# Working through a minibinder interface with a Bowmanella protein

The target is a Bowmanella protein containing an ABC-type transport auxiliary lipoprotein component domain.

Target sequence: MRIFTSVITLLALTACSSAPPPLQYYLLDSPGIKSAENTPLKRQIRVEVLPLPEYLQQDGLVMRMADGSLHVSRQHLWAQGLQQSMPQVLVDALNHTQSGHFLIMTEPGAERAEERLVVQIRHLLIDQQQGALLNAQYWLLDKQGQVQSQGSFTDNQQLDQDGYPHAVEKLQQLLNHLAARIQTSL

Starting 65-residue minibinder: GEPLTKDEIPAYYGRKMYIDPLKEILEEGEEDDEELTEEEKEKIKKEIEKYEKMNRELLEKHGLI

Predicted starting complex, target first:
């Protein structure tokens, strides 16, 4: 008798379960590196990305709501955390223009680069009025650690299609525009 | 019908994108043991309806629906 009562209670507790929505994963994916000349590059620049703001150190895509609050999605996620992925994303975008040879810190030969490009991402999110938003700062340092050039970048891309895949494309476009701005500053 | 104007396109898709996080907030209230009050739930539902109505009216204005 006691066993039947426990079984009935357990079954009643499971009657209201619903399946969670499927998770959706996204990558930032810069344009492919052009099949470039085999000319040796004389200038090599290490790219260092400073720690991302804490709200970007988790896997959910971030939306800024109309009241200024942030919503971090539990259903739409970066396939790789932005802190891990950002250096390669930026290096790929920078190398697409072929203006210099940019290396991530862990790449073979990076330790021989005499210059460092330091990038600080201050904001990277979807704002409901401005669309995709990127705010960043950057510094080019010489071998002695002296700032040779620097700048800031603020830009947005309005959404013109439906869905999160389009929003991710706009975020990637902003990172490509940042890379282009950095190139013109070197 | 006529297409949306240059200024209307981002307003339309911006509002459409608003709806998704609002729906997620309603769903998350059940999962985190942090319950929304009935008043809070109703406010969110009204905001969703407002944005849906604004987008619908915009499409009707242009004969797209």
């Amino acid at each position: 008798m006691r066993i039947f009562t426990s079984v009935i209670t357990l079954l009643a507790l499971t009657a209201c379960s619903s399946a969670p929505p499927p998770l959706q994963y996204y990558l930032l994916d810069s344009p492919g590196i052009k099949s470039a000349e085999n000319t040796p590059l004389k200038r090599q620049i290490r790219v260092e990305v400073l720690p991302l703001p804490e709200y970007l150190q988790q896997d959910g895509l971030v939306m800024r709501m109309a009241d200024g609050s942030l919503h971090v999605s539990r259903q739409h996620l970066w396939a790789q955390g932005l802190q891990q992925s950002m250096p390669q994303v930026l290096v790929d975008a920078l190398n697409h223009t072929q203006s210099g040879h940019f290396l991530i810190m862990t790449e073979p030969g990076a330790e021989r680069a005499e210059e460092r490009l330091v990038v600080q991402i201050r904001h990277l999110l979807i704002d409901q009025q401005q669309g995709a938003l990127l705010n960043a700062q950057y510094w080019l340092l010489d071998k002695q650690g002296q700032v040779q050039s620097q700048g800031s970048f603020t830009d947005n891309q309005q959404l013109d299609q439906d869905g999160y895949p389009h929003a991710v494309e706009k975020l990637q476009q902003l990172l490509n525009h940042l890379a282009a701005r950095i190139q013109t500053s070197l | 019908g006529e297409p949306l104007t240059k200024d209307e396109i981002p307003a339309y898709y911006g509002r459409k994108m608003y709806i998704d996080p609002l729906k997620e907030i309603l769903e998350e209230g059940e999962e985190d043991d942090e319950e929304l009050t009935e008043e809070e739930k109703e406010k969110i539902k009204k905001e969703i309806e407002k944005y849906e109505k604004m987008n619908r009216e915009l499409l009707e204005k242009h004969g797209l629906i």

The binder's first helix lies across target M63, M65 and Y164, which offer hydrophobic surface. Flanking them are the target's acidic Q158–D162 loop and a polar edge formed by its H71, R74 and Q75.

All structures and outcomes here are computed predictions, not measurements. Each mutant is built from and compared with the reference, the best design so far. Mutations always refer to the binder and lie in its first helix unless noted.

## The hydrophobic center

Problem: How does M17G with E27I compare with the starting design?

Solution: It scores far below. In the reference, binder M17 rests against target M63, L159, G163 and Y164, while binder E27 hydrogen-bonds to target Q75. Glycine has no side chain to pack and isoleucine cannot make that bond. Either loss could matter, but the mutant cannot be reliably placed on the target.

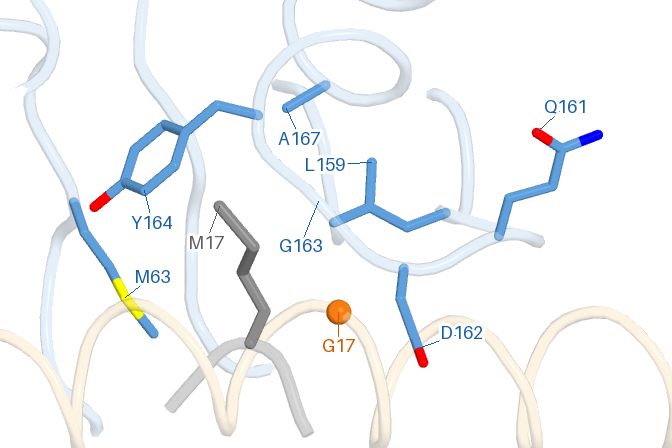
M17G near target M63, L159 and Y164, with the old side chain gray, the new residue orange and target residues blue. Throughout, dashed lines are the polar contacts of just the one model drawn; a bond that most other predictions lack is treated as absent in the text.

Problem: What happens with P10G and M17F?

Solution: This pair scores far below the reference. Binder P10 originally touches target Q158, and the mutant's contacts are uncertain. A rigid ring may fit poorly where flexible methionine lies, though M17F is not tested alone.

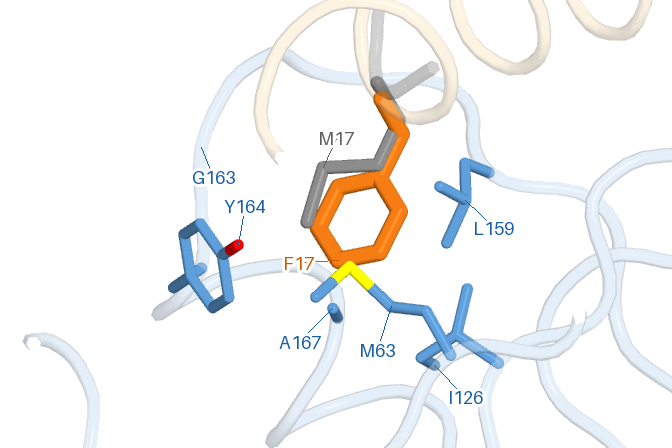
M17F beside target M63, I126 and Y164.

Problem: Where does G14F with E28Y land?

Solution: It scores above the reference, and both mutations are carried forward. Binder G14 only grazes target Q128, whereas F14 reaches target M63, M65, I126, D127 and Q128. Binder position 28 trades target R74 for target P21, and the binder shifts. Filling a vacant, partly hydrophobic space plausibly helps, but the tyrosine may contribute too.

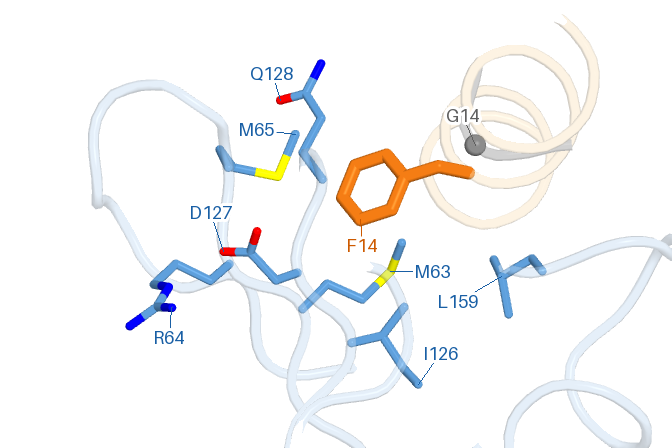
G14F among target M63, M65, I126 and Q128.

Problem: How do Y18N and Y28H fare together?

Solution: The mutant scores far below the new reference. Beforehand, binder Y18 lies against target M65 and H71, and binder Y28 against target P21. No dependable arrangement emerges afterward; the smaller polar replacements probably cover these surfaces poorly.

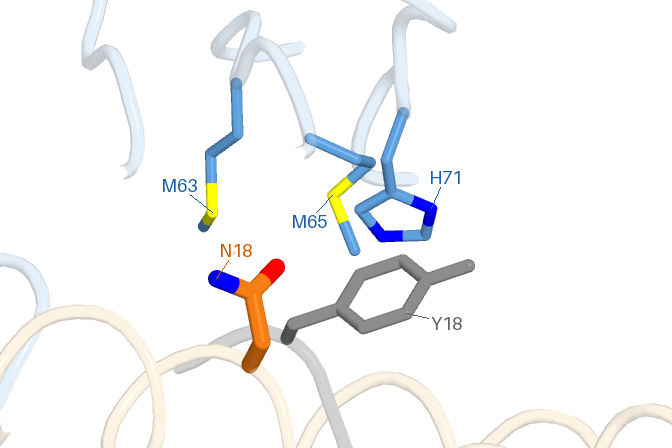
Y18N near target M63, M65 and H71.

## The acidic loop and neighboring surface

Problem: What is the effect of K16E with the loop mutation E30Q?

Solution: Together they score far below the reference. Salt bridges from binder K16 to target D162 and from binder E30 to target R74 both vanish. The binder sits differently, with E16 near the like-charged target D162 and Q30 lacking a steady partner. Lost charge pairing is a likely cause.

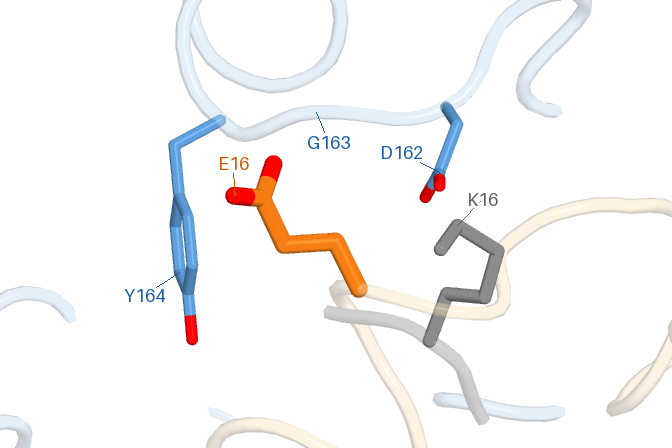
K16E beside target D162, G163 and Y164.

Problem: How does F14T with E24Y compare?

Solution: It scores far below the reference. Of binder F14's partners, T14 retains only target Q128, and binder I9 and P10 lose their hold on the acidic loop. Binder position 24 touches target P21 before and after, so the missing phenylalanine ring is the likelier explanation.

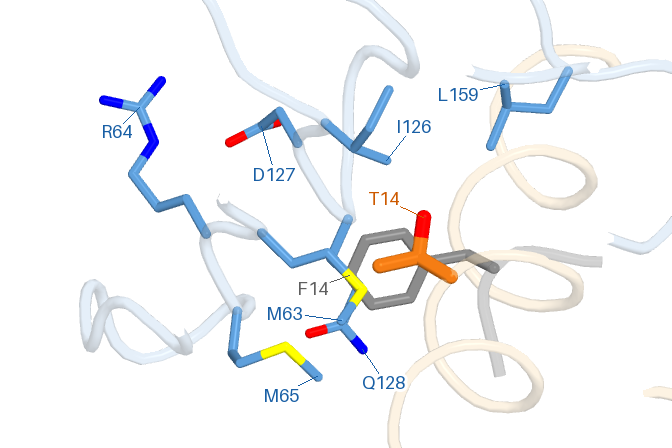
F14T facing target M63, M65, I126 and Q128.

Problem: What follows from M17L and Y18K?

Solution: The result scores far below the reference, with no trustworthy placement. Binder M17 had been contacting target M63, G163, Y164 and A167, and branched leucine may not match that shape. Lysine, meanwhile, puts a charge where binder Y18 met target M65 and H71.

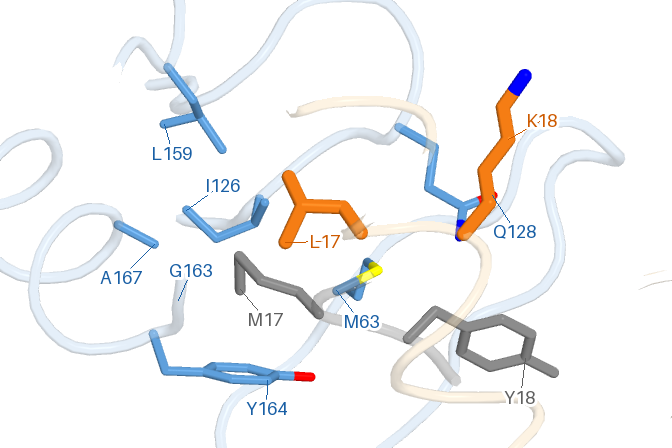
M17L and Y18K near target M63, Q128 and Y164.

Problem: Where do M17A and E24A leave the design?

Solution: Far below the reference is where it scores. Alanine shortens the side chains that reached target M63 and Y164 (binder M17) and target P21 (binder E24). Lost packing is a reasonable inference, although the new geometry is uncertain.

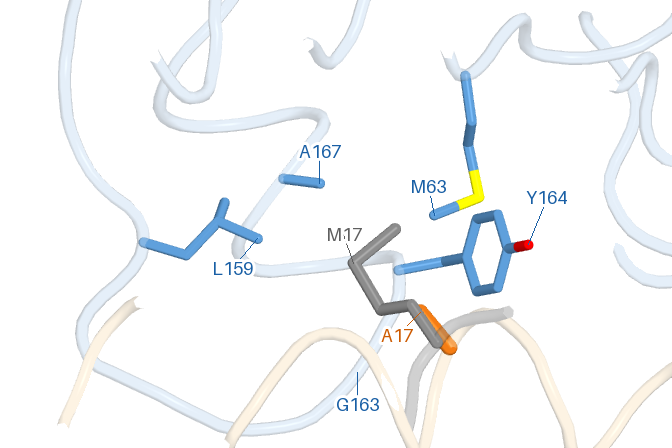
M17A, overlaid on the reference's pose, with target M63, Y164 and A167.

Problem: How does P10M with Y18Q fare?

Solution: This mutant scores far below the reference and has no reliable docked structure. It replaces the binder residues facing target Q158 and target M65 and H71. Every polar replacement of binder Y18 accompanies a large drop, suggesting that its ring matters, though each comes with another mutation.

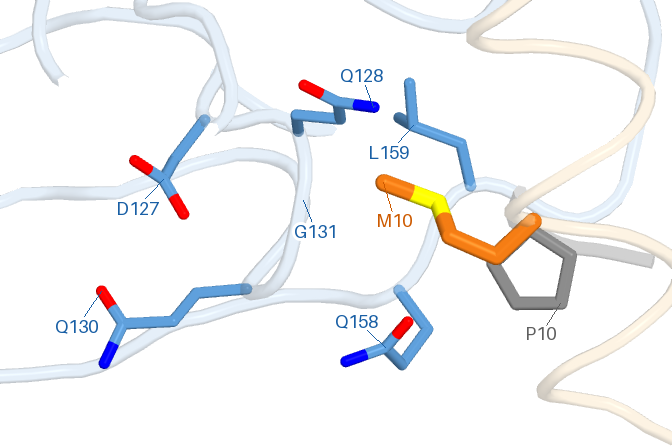
P10M near target Q128, Q158 and L159.

Problem: What do P10G and P21A do together?

Solution: They score above the reference, and both are kept. Binder G10 only brushes target Q158 and L159, while binder K6 now touches target Q158 and binder D7 hydrogen-bonds to it. Binder position 21 moves from target Y164 to target H71. Proline disrupts helical hydrogen bonding, so removing both may let the helix settle better. P10G's presence here also suggests that M17F drove the earlier drop, although the background differs.

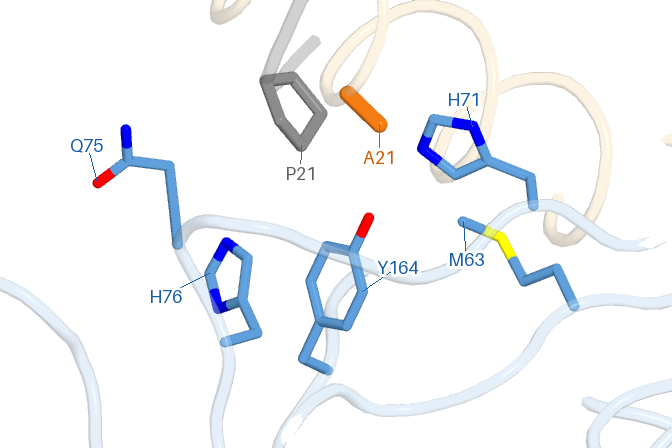
Binder P21A among target M63, H71 and Y164.

## The polar flanks and the surface between

Problem: How does K6E with Y28E compare with this new reference?

Solution: The two score about level, so the reference stays. Binder E6 still touches target Q158. Binder E28 gives up tyrosine's contact with target P21 for a salt bridge to target R74, apparently an even trade.

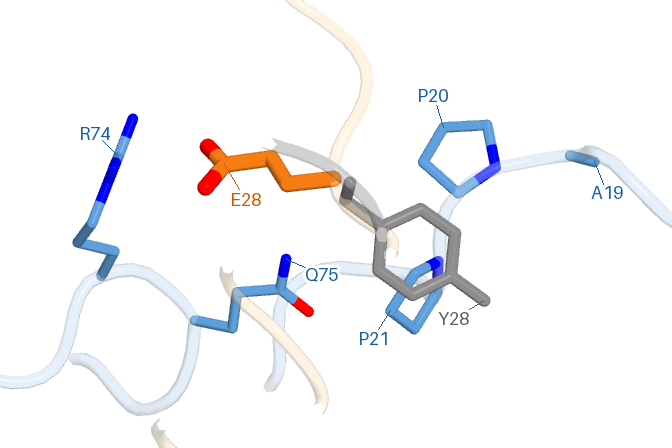
Y28E near target P21, R74 and Q75.

Problem: What comes of D7T and M17E?

Solution: The mutant scores below the reference. Binder T7 loses aspartate's hydrogen bond to target Q158. Binder E17 keeps the backbone hydrogen bond to target Y164 but no longer contacts target M63 or A167. A carboxylate probably suits this nonpolar spot poorly, though either mutation could contribute.

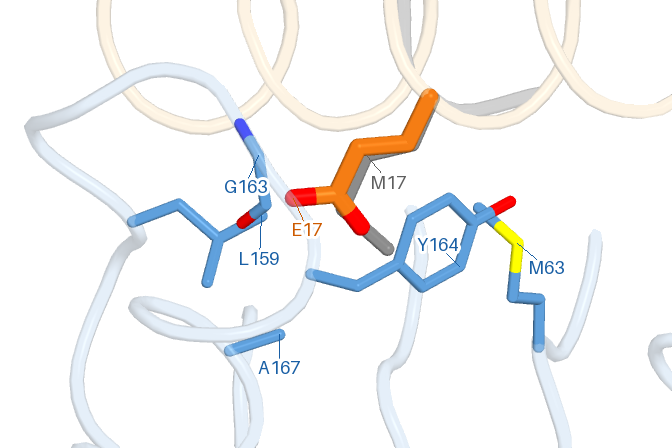
M17E beside target M63, Y164 and A167.

Problem: Where does A21N with Y28E land?

Solution: It scores roughly even with the reference and is not kept. Where binder A21 simply touched target H71, N21 hydrogen-bonds to target H71, S73 and Q75. Binder E28 leaves target P21 to pair with target R74 and Q75. These polar bonds may only repay the cost of displacing water.

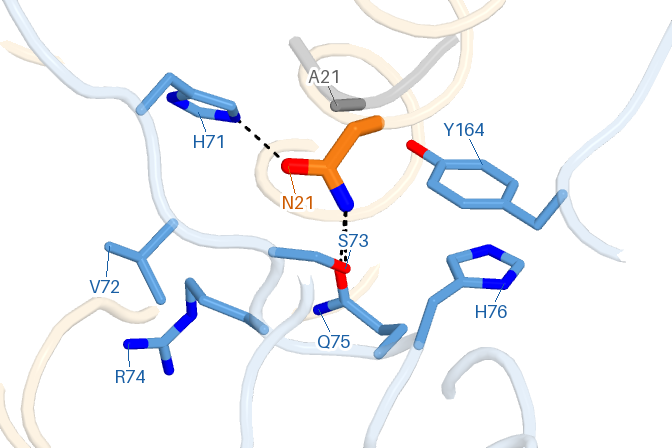
A21N among target H71, S73 and Q75.

Problem: What about E30D in the loop and Y51Q in the second helix?

Solution: They score neither clearly above nor below the reference, which stands. Binder D30 preserves the salt bridge to target R74. Binder Q51 loses tyrosine's contact with target M65 and only skims target Q128, suggesting that the lost contact is dispensable.

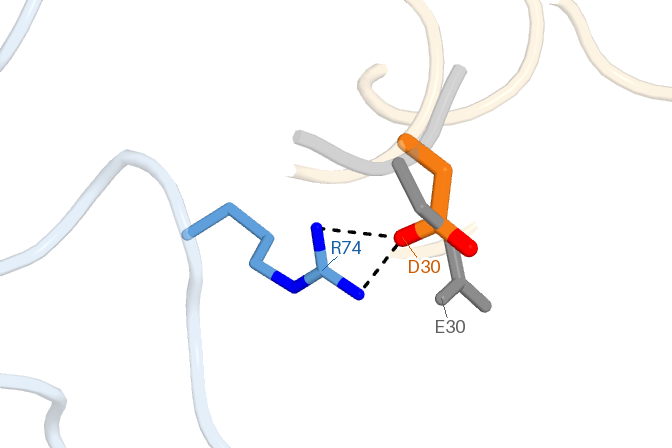
E30D beside target R74.

Problem: How do Y13F and I25H fare?

Solution: The pair scores below the reference. Binder Y13 lies along target L159–D162, whereas F13 exchanges target D160 and Q161 for target G163 and Y164. The binder shifts, and its K6 and D7 leave target Q158. Binder position 25 loses only a faint contact with target H71, so the missing hydroxyl may matter more.

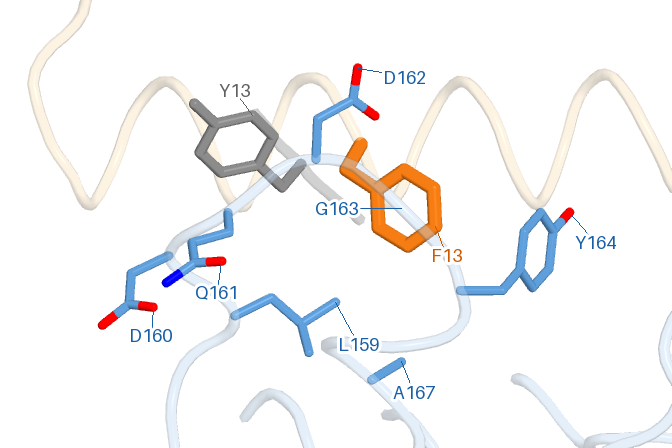
Y13F along target L159, D162 and Y164.

## The whole interface

The best design carries P10G, G14F, P21A and E28Y, and scores far above the start with a confidently predicted interface.

Final sequence: GEPLTKDEIGAYYFRKMYIDALKEILEYGEEDDEELTEEEKEKIKKEIEKYEKMNRELLEKHGLI

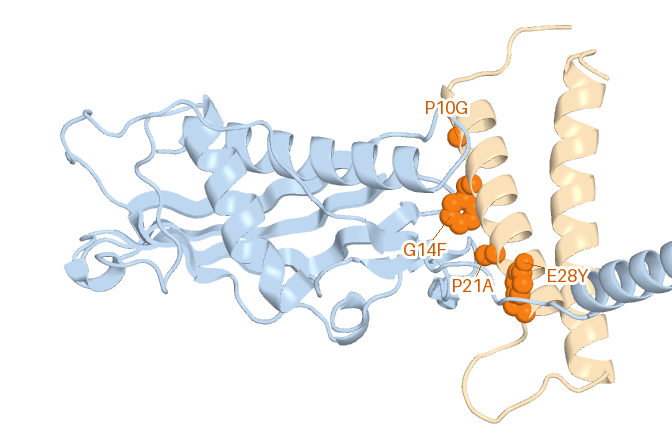
The final complex, with the target pale blue, the binder pale orange and side chains that differ from the start as orange spheres.

The predictions favor a helix with a hydrophobic middle: phenylalanine at binder position 14 against target M63, M65 and I126, methionine at 17 against target M63 and Y164, and tyrosine at 18 against target M65 and H71. Around these, they favor binder Y13 along the acidic loop, lysine at 16 opposite target D162, and an acidic residue at 30 opposite target R74. Glycine and alanine together are preferred to prolines at binder positions 10 and 21, while positions 6, 28 and 51 tolerate some change.

Because mutations come in pairs, each assignment is an inference. For stronger predicted binding, avoid shrinking, reshaping or charging the central side chains and placing an acid at binder position 16, and expect little from extra hydrogen bonds at the polar edge.